# Mutating a minibinder against a tail assembly chaperone

The target was a tail assembly chaperone from Pseudonocardiaceae. Its binding site was mostly helical, with leucine-rich surfaces, charged side chains and adjoining loops.

Target sequence: MSNNVFTLDDLRAEIERQYAPLSFSADGEEFVLRSLLRIGKKDREAILGKLKTLEDTDESTFSEAELVEILKFVLGAVVADGKGPRLLTILGDDLLLLRGLMERWTEATQPGEALPSPA

The starting minibinder had 93 residues: SKKSEEYKRKYRKIKKEFKKAKKVVEEIIESEEEVDEEEIEEILEQLRELISQIRELAKEIREEGGPPVNEILYLLLIFNLYDQLYAIKLAER

Modelled complex:
């Protein structure tokens, strides 16, 4: 009996399923939000640096304006194909849109697929 | 305000457990010693449970009309630690 051999394409397909991005459309354009685990190290470190206050304190004291800034920074950094600035123009400073998209993104790109049931 | 204090207490508990898990993962990384696969998997399961707990908390806050933005952003810290540990698991096996 010979050993099974996988292909690089099989490995790529498995990684793509495990770290699937969130795809959506806005204003007739398509956008892709990459998994935090699939963006560049420099961008990931920048995101984590902005979140350090959450780790260091018992309670965040971010103002609404600071939350908008952080949400925009994170969402803009994870957009594929350099389309971050365009998406942020569409979203503006609408905290409910930014939060809603953030929630969908974290749900879609959660490592380990921890969700036990359908929506 | 009673519900607000309850949410703060739950959030602090999640953060406390995350910090304990983070310290263990950092010790694993720094020691460079091989770690038993079962130990790694236990920590990964712990992190998955924390993700579930913070999502449930965010849902409760949202249902009460609050903005659970800090809780949702905290998920990114948990995701990063999960990735670091998972990468170690893959490199060893």
């Amino acid at each position: 009996m010979s050993n099974n051999v996988f292909t690089l394409d099989d490995l790529r397909a498995e990684i793509e399923r495990q770290y699937a991005p969130l795809s959506f459309s806005a204003d007739g354009e398509e956008f892709v939000l990459r998994s935090l685990l699939r963006i560049g190290k420099k961008d990931r470190e920048a995101i984590l640096g902005k979140l350090k206050t959450l780790e260091d304190t018992d309670e965040s004291t971010f103002s609404e304006a600071e939350l908008v800034e952080i949400l925009k920074f994170v969402l803009g950094a994870v957009v594929a194909d350099g389309k971050g600035p365009r998406l942020l123009t569409i979203l503006g400073d609408d905290l409910l849109l930014l939060r809603g998209l953030m929630e969908r993104w974290t749900e879609a790109t959660q490592p380990g697929e921890a969700l036990p049931s359908p929506a | 305000s009673k519900k607000s204090e309850e949410y703060k207490r739950k959030y602090r508990k999640i953060k406390k457990e995350f910090k304990k898990a983070k310290k263990v993962v950092e010790e694993i990384i720094e020691s460079e010693e091989e770690v038993d696969e079962e130990e790694i998997e236990e920590i990964l399961e712990q992190l998955r449970e924390l993700i579930s707990q913070i999502r449930e908390l965010a849902k409760e806050i949202r249902e009460e009309g609050g903005p659970p933005v800090n809780e949702i952003l905290y998920l990114l810290l948990i995701f990063n630690l999960y990735d670091q540990l998972y990468a170690i698991k893959l490199a060893e096996r």

Nothing was tested at the bench; all structures and effects on binding were a model's predictions. At each step, a script mutated the best binder so far, called the baseline, and only improvements were carried forward.

## Step 1: K22M

With K22M, predicted binding went down sharply. Binder Lys22 had formed a salt bridge with target Glu55, which uncharged methionine cannot do. That loss may explain the drop, though the mutant could not be placed reliably on the target.

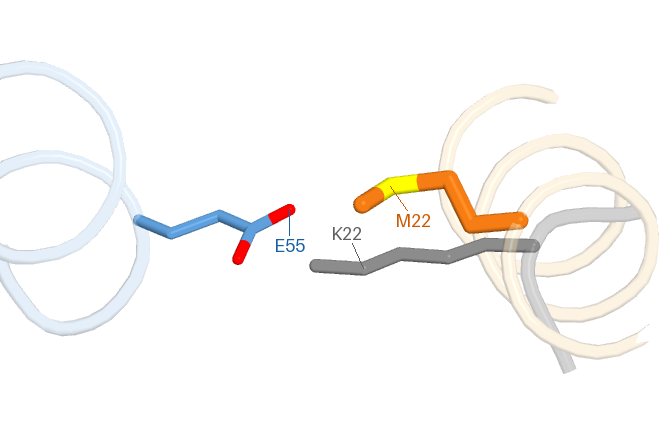
K22M beside target Glu55, with the old side chain gray, the new one orange and target residues blue. The close-ups each come from a single predicted structure, whose polar contacts are dashed; a bond that most other predictions lack is treated as absent in the text.

## Step 2: K15R + R62M + L75F

Upon these mutations, the modelled complex formed far less readily, leaving no trustworthy structure. Binder Lys15 had hydrogen-bonded to the target backbone at Leu54 and Thr57, and binder Leu75 had grazed target Thr106. Removing the salt bridge from binder Arg62 to target Glu103 was one possible cause.

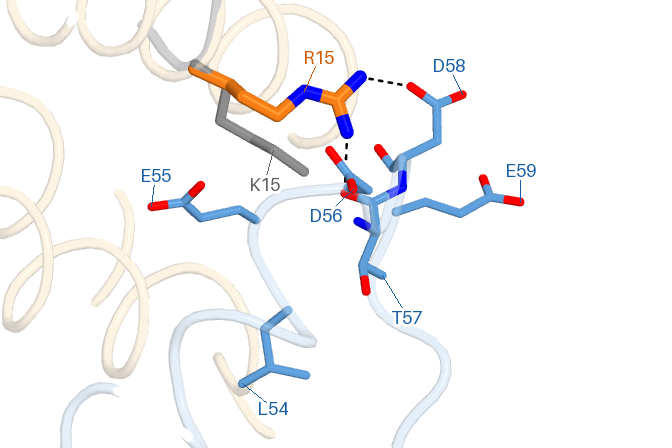
K15R with the target stretch from Leu54 to Glu59.

## Step 3: K8R + Y74R + F79W

Against the baseline, this variant ranked far lower for predicted binding, and its placement was uncertain. Binder Tyr74 had rested on target Leu54, and binder Phe79 on target Thr106, Gln110 and Pro111. A charge beside leucine or a bulkier ring may have fitted poorly.

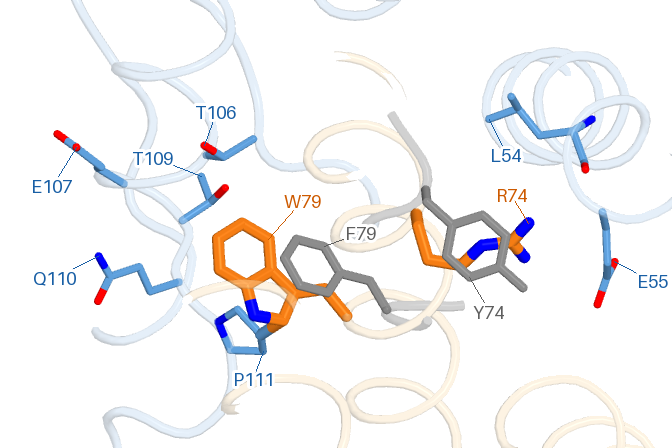
F79W and Y74R with target Leu54, Thr106, Gln110 and Pro111.

## Step 4: F79E

Swapped into the baseline, F79E impaired predicted binding. Glutamate still met target Pro111 but no longer covered Thr106 or Gln110, suggesting that this patch preferred a broad ring to a smaller, charged group.

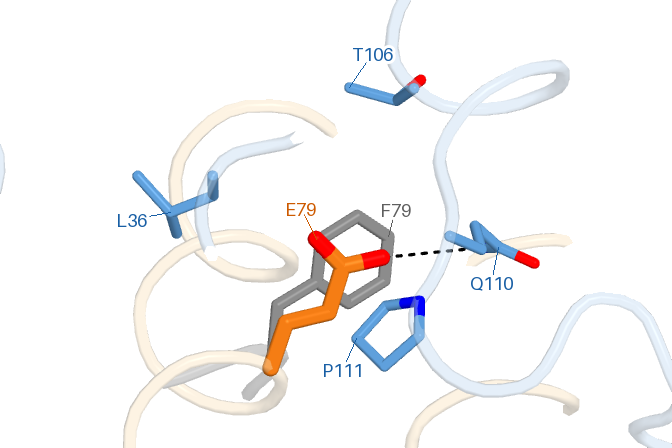
F79E with target Leu36, Thr106, Gln110 and Pro111.

## Step 5: K8L

For K8L, computed binding strength grew, and the mutation joined the baseline. Binder Lys8 had only brushed target Glu59, and leucine made no consistent target contact. The contacts did not explain the gain.

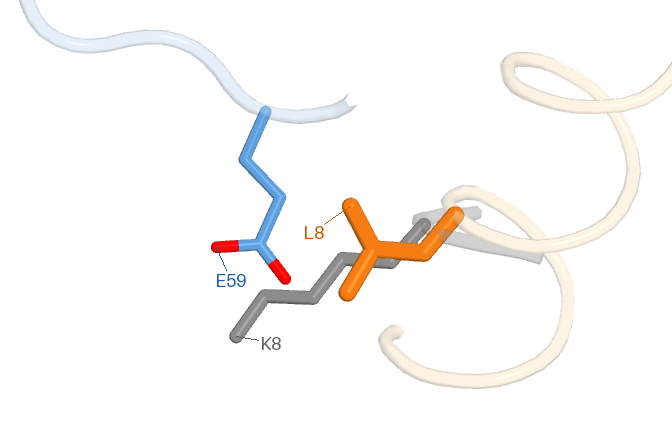
K8L with target Glu59.

## Step 6: K22I + R48K + R55K

Placed in the baseline, these mutations shifted predicted binding steeply downward, and no dependable complex emerged. Isoleucine removed the charge that paired with target Glu55, echoing step 1. Binder Arg55 had also hydrogen-bonded to the target's Gln110 and Thr106 backbone, a span lysine may struggle to cover. Binder Arg48 had no regular partner.

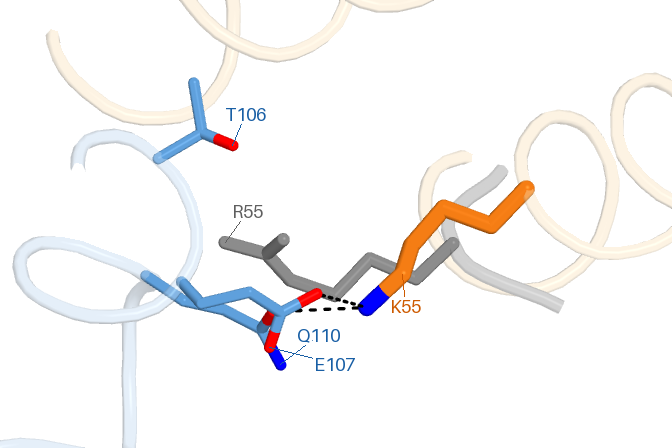
R55K with target Thr106, Glu107 and Gln110.

## Step 7: L76T + L77F + Y82L

With this trio, expected binding went far down, and the binder's position became unclear. Binder Leu76 had nestled against target Leu36, Leu51 and Trp105, a greasy patch that probably suited polar threonine poorly. The other mutations, facing target Glu55 and Pro111, could also have contributed.

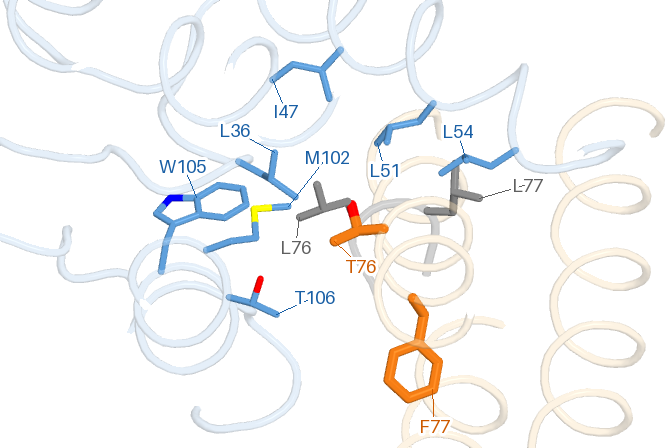
L76T and L77F with target Leu36, Leu51, Leu54 and Trp105.

## Step 8: F18Y + V69T + F79Y

Upon these mutations, the modelled complex formed more readily, and all three were kept. Binder Tyr18 hydrogen-bonded to target Glu55, where phenylalanine had made no lasting contact. Binder Tyr79 preserved the ring's packing and added a hydrogen bond to the backbone of target Thr106.

Binder Thr69 traded valine's packing for a bond from its own backbone to target Arg99, which also gained a salt bridge with binder Glu71. The added polar pairings plausibly helped, but no mutation was tested alone.

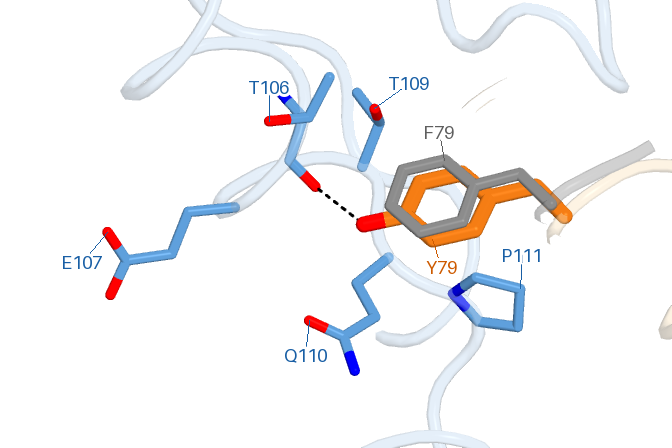
F79Y with target Thr106, Gln110 and Pro111.

## Step 9: Y18Q + K22W + L75N

Compared with the baseline, this variant ranked far lower for predicted binding. The binder sat differently, and none of the new side chains held on to the target. Losing both the hydrogen bond and the salt bridge to target Glu55 probably mattered, as might the lost packing on target Thr106.

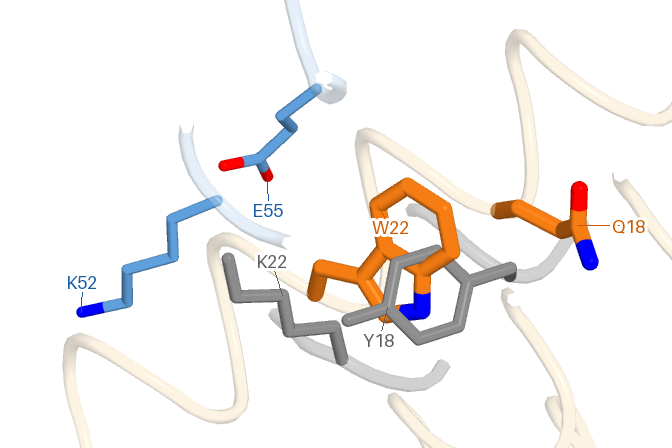
K22W and Y18Q with target Lys52 and Glu55.

## Step 10: D83N

Introduced alone, D83N weakened predicted binding. Asparagine still lay against target Leu37 but lacked aspartate's salt bridge to target Arg44. Since the two side chains are similar in shape, the missing charge was the likely cost.

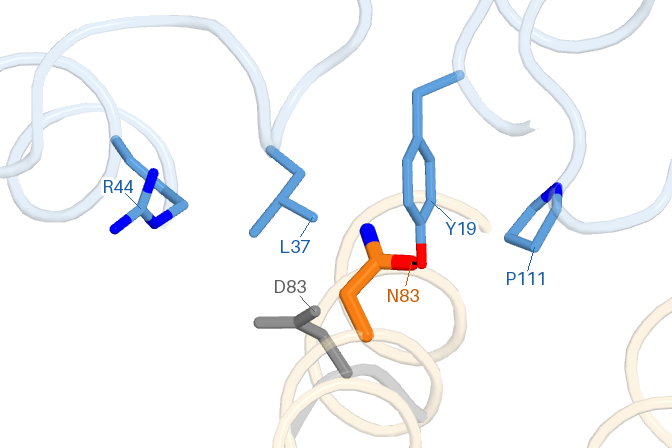
D83N with target Leu37 and Arg44.

## Step 11: A58Y + P68Y + Y74L

For this variant, computed binding strength shrank greatly. Binder Tyr58 hydrogen-bonded to target Glu103, and binder Leu74 met target Phe62 and Ile70, but the binder as a whole had shifted. The new contacts apparently did not make up for leaving the earlier arrangement.

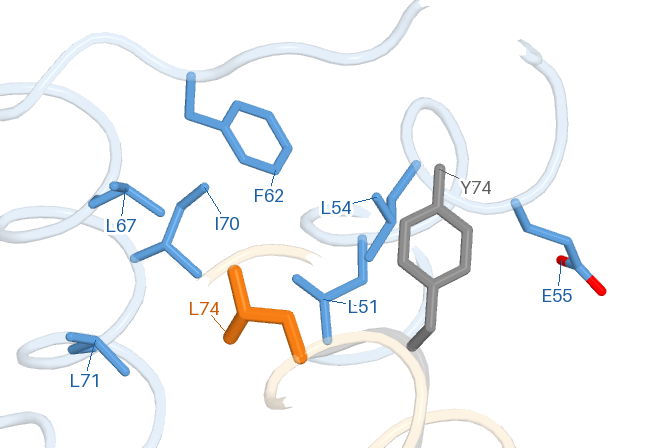
Y74L with target Leu54, Phe62 and Ile70.

## Step 12: R48L + A58L + Y82H

Added to the baseline, these mutations moved predicted binding sharply for the worse. Both leucines only skimmed the target, and histidine retained the contact with target Pro111. The damage may have been indirect, since binder Thr69 and Glu71 lost their bonds to target Arg99.

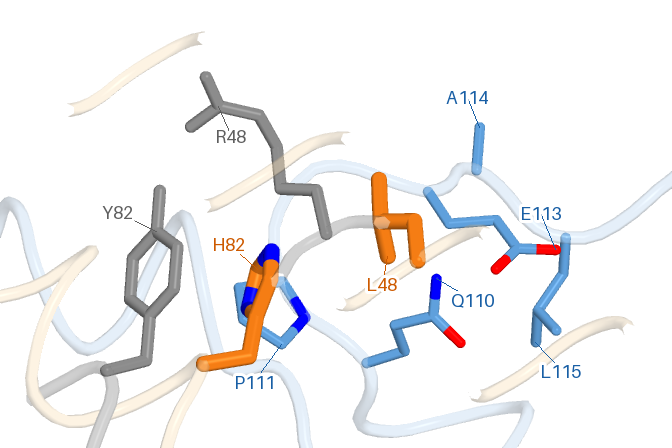
Y82H and R48L with target Gln110, Pro111 and Glu113.

## Step 13: E71D + L77A + D83W

With this set, predicted binding went down steeply. The binder's shorter Asp71 no longer paired with target Arg99, its Ala77 scarcely reached target Leu51, and its Trp83 could not form a salt bridge with target Arg44. Any of these losses could have contributed.

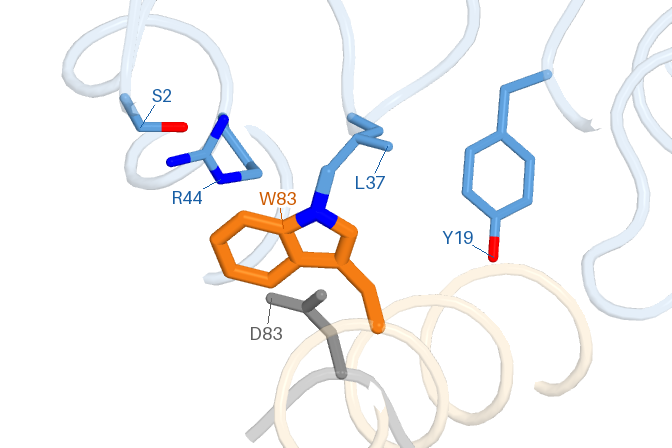
D83W with target Tyr19, Leu37 and Arg44.

## Step 14: P68I + L76P + D83N

Upon these mutations, the modelled complex formed more readily, and the trio entered the baseline. Binder Ile68 settled against target Leu95, which proline had only grazed. Binder Pro76 kept contact with target Leu51 and Trp105, exchanging the target's Leu36 and Val74 for Thr106.

The result was surprising, because proline usually strains helices and D83N, which again removed the bridge to target Arg44, had hurt alone. Presumably one or both of the accompanying mutations offset that loss.

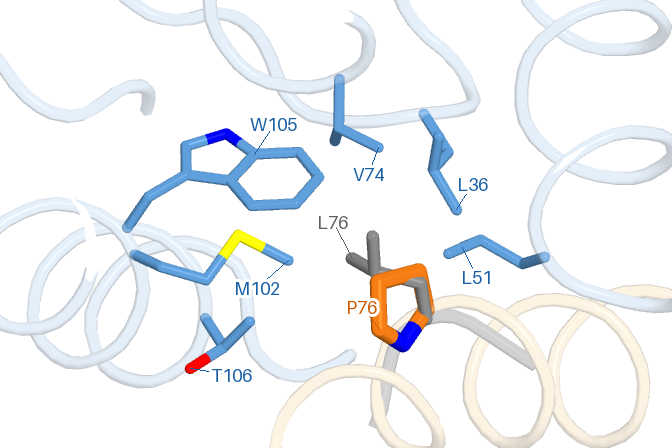
L76P with target Leu51, Trp105 and Thr106.

## Step 15: L77Y

Benchmarked against the baseline, L77Y ranked lower for predicted binding. Leucine had leaned on target Leu51 and Lys52, whereas tyrosine hydrogen-bonded to the target backbone there and at Leu48. However, the binder's first helix lost contacts with target Glu59, including a salt bridge from binder Arg12. Accommodating the ring may have disturbed the fit elsewhere.

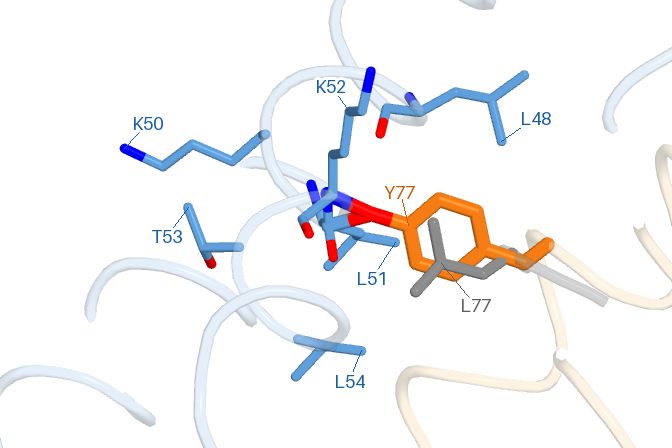
L77Y with target Leu48, Leu51 and Lys52.

## Step 16: N70L

Swapped into the baseline, N70L left predicted binding about the same and was not kept. This binder loop residue stayed against target Phe62 while exchanging target Leu54 for Glu59, apparently an even trade.

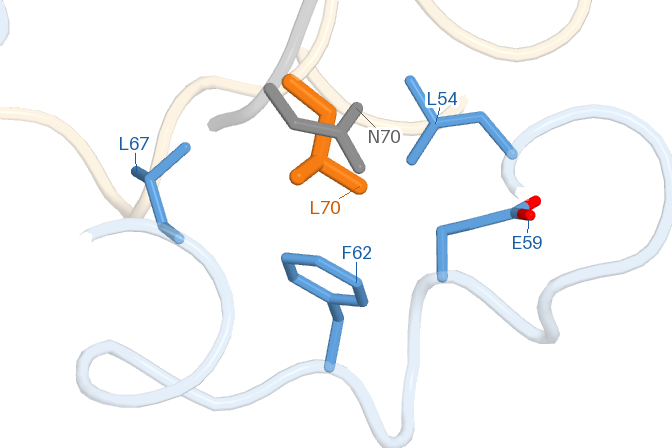
N70L with target Leu54, Glu59, Phe62 and Leu67.

## Step 17: I54L + A58K + R62K

For this variant, expected binding strength shrank. Binder Lys58 gained a salt bridge to target Glu107, binder Lys62 maintained the one to target Glu103, and binder Leu54 stayed off the interface. Losses along the binder's first helix, at target Glu55 and Glu59, may have outweighed the extra charge pair.

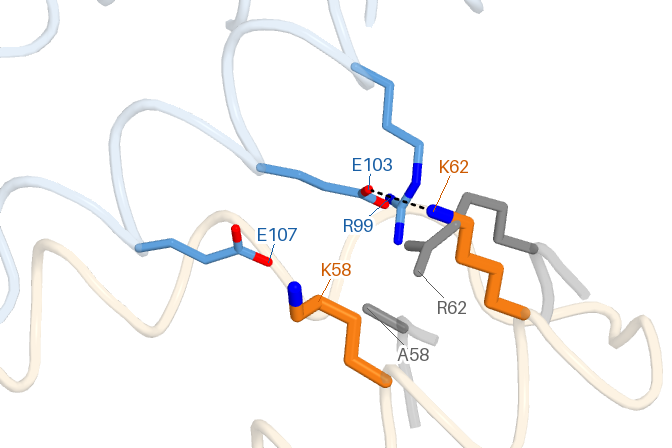
A58K and R62K with target Arg99, Glu103 and Glu107.

## Step 18: R62L + L73V + L77V

Placed in the baseline, this combination shifted predicted binding strongly downward. The salt bridge to target Glu103 disappeared. Binder Val73 lost leucine's reach to target Leu67 and Ile70, and binder Val77 lost target Lys52. Valine is hydrophobic too, but may have been too short here.

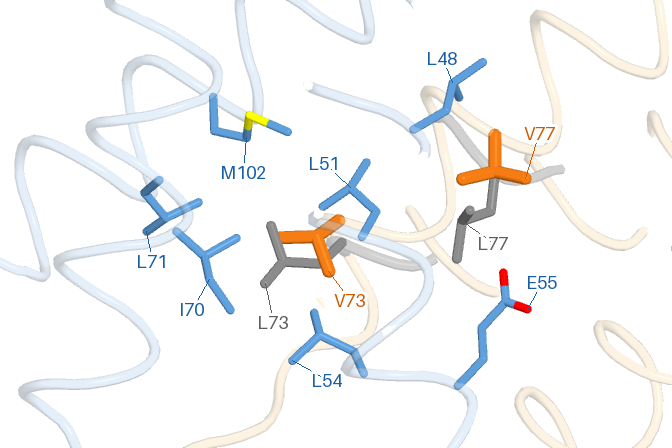
L73V and L77V with target Leu51, Leu54 and Ile70.

## Step 19: Y18N + L77Y + Y79M

With these mutations, predicted binding went down. Binder Asn18 and Tyr77 both hydrogen-bonded to target Glu55, but asparagine lacked the old ring's packing. Binder Met79 gave up target Thr109, Pro111 and the bond to the Thr106 backbone. The lost aromatic contacts may have hurt, though L77Y had already been unfavorable alone.

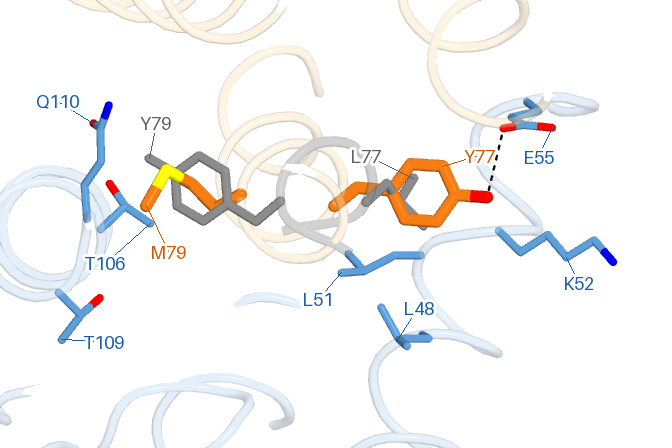
Y79M and L77Y with target Leu51, Glu55, Thr106 and Gln110.

## The resulting design

The best design came from step 14 and carried K8L + F18Y + P68I + V69T + L76P + F79Y + D83N. Its predicted binding was far better than the starting design's, and its interface was modelled with confidence.

Final sequence: SKKSEEYLRKYRKIKKEYKKAKKVVEEIIESEEEVDEEEIEEILEQLRELISQIRELAKEIREEGGPITNEILYLPLIYNLYNQLYAIKLAER

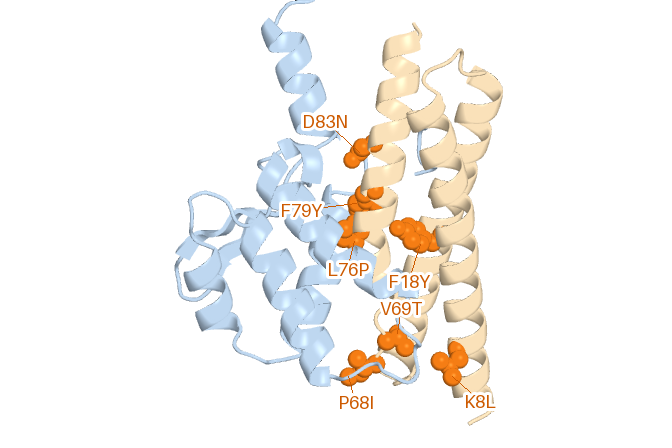
The final complex, with the target pale blue, the binder pale orange and side chains that differ from the start as orange spheres.

## What this target wants from a binder

The predictions favored a hydrophobic center on the binder's third helix, with Leu73 and Leu77 against the surface around target Leu51, and binder Pro76 against target Trp105. Binder position 79 did best with phenylalanine or tyrosine over target Thr106, Gln110 and Pro111.

Around that center, they favored matched polar partners: binder Tyr18 and Lys22 for target Glu55, binder Thr69 and Glu71 for target Arg99, and binder Arg55 and Arg62 for target Glu107 and Glu103, respectively. Much of this evidence came from grouped mutations, so individual contributions remained uncertain.

The clearest things to avoid came from single mutations in the binder: removing the positive charge at 22, putting glutamate at 79, enlarging 77 to tyrosine, or neutralizing 83 without other changes. Overall, the predictions favored a covered hydrophobic center with its polar partners intact, and an extra hydrogen bond or salt bridge did not guarantee a gain.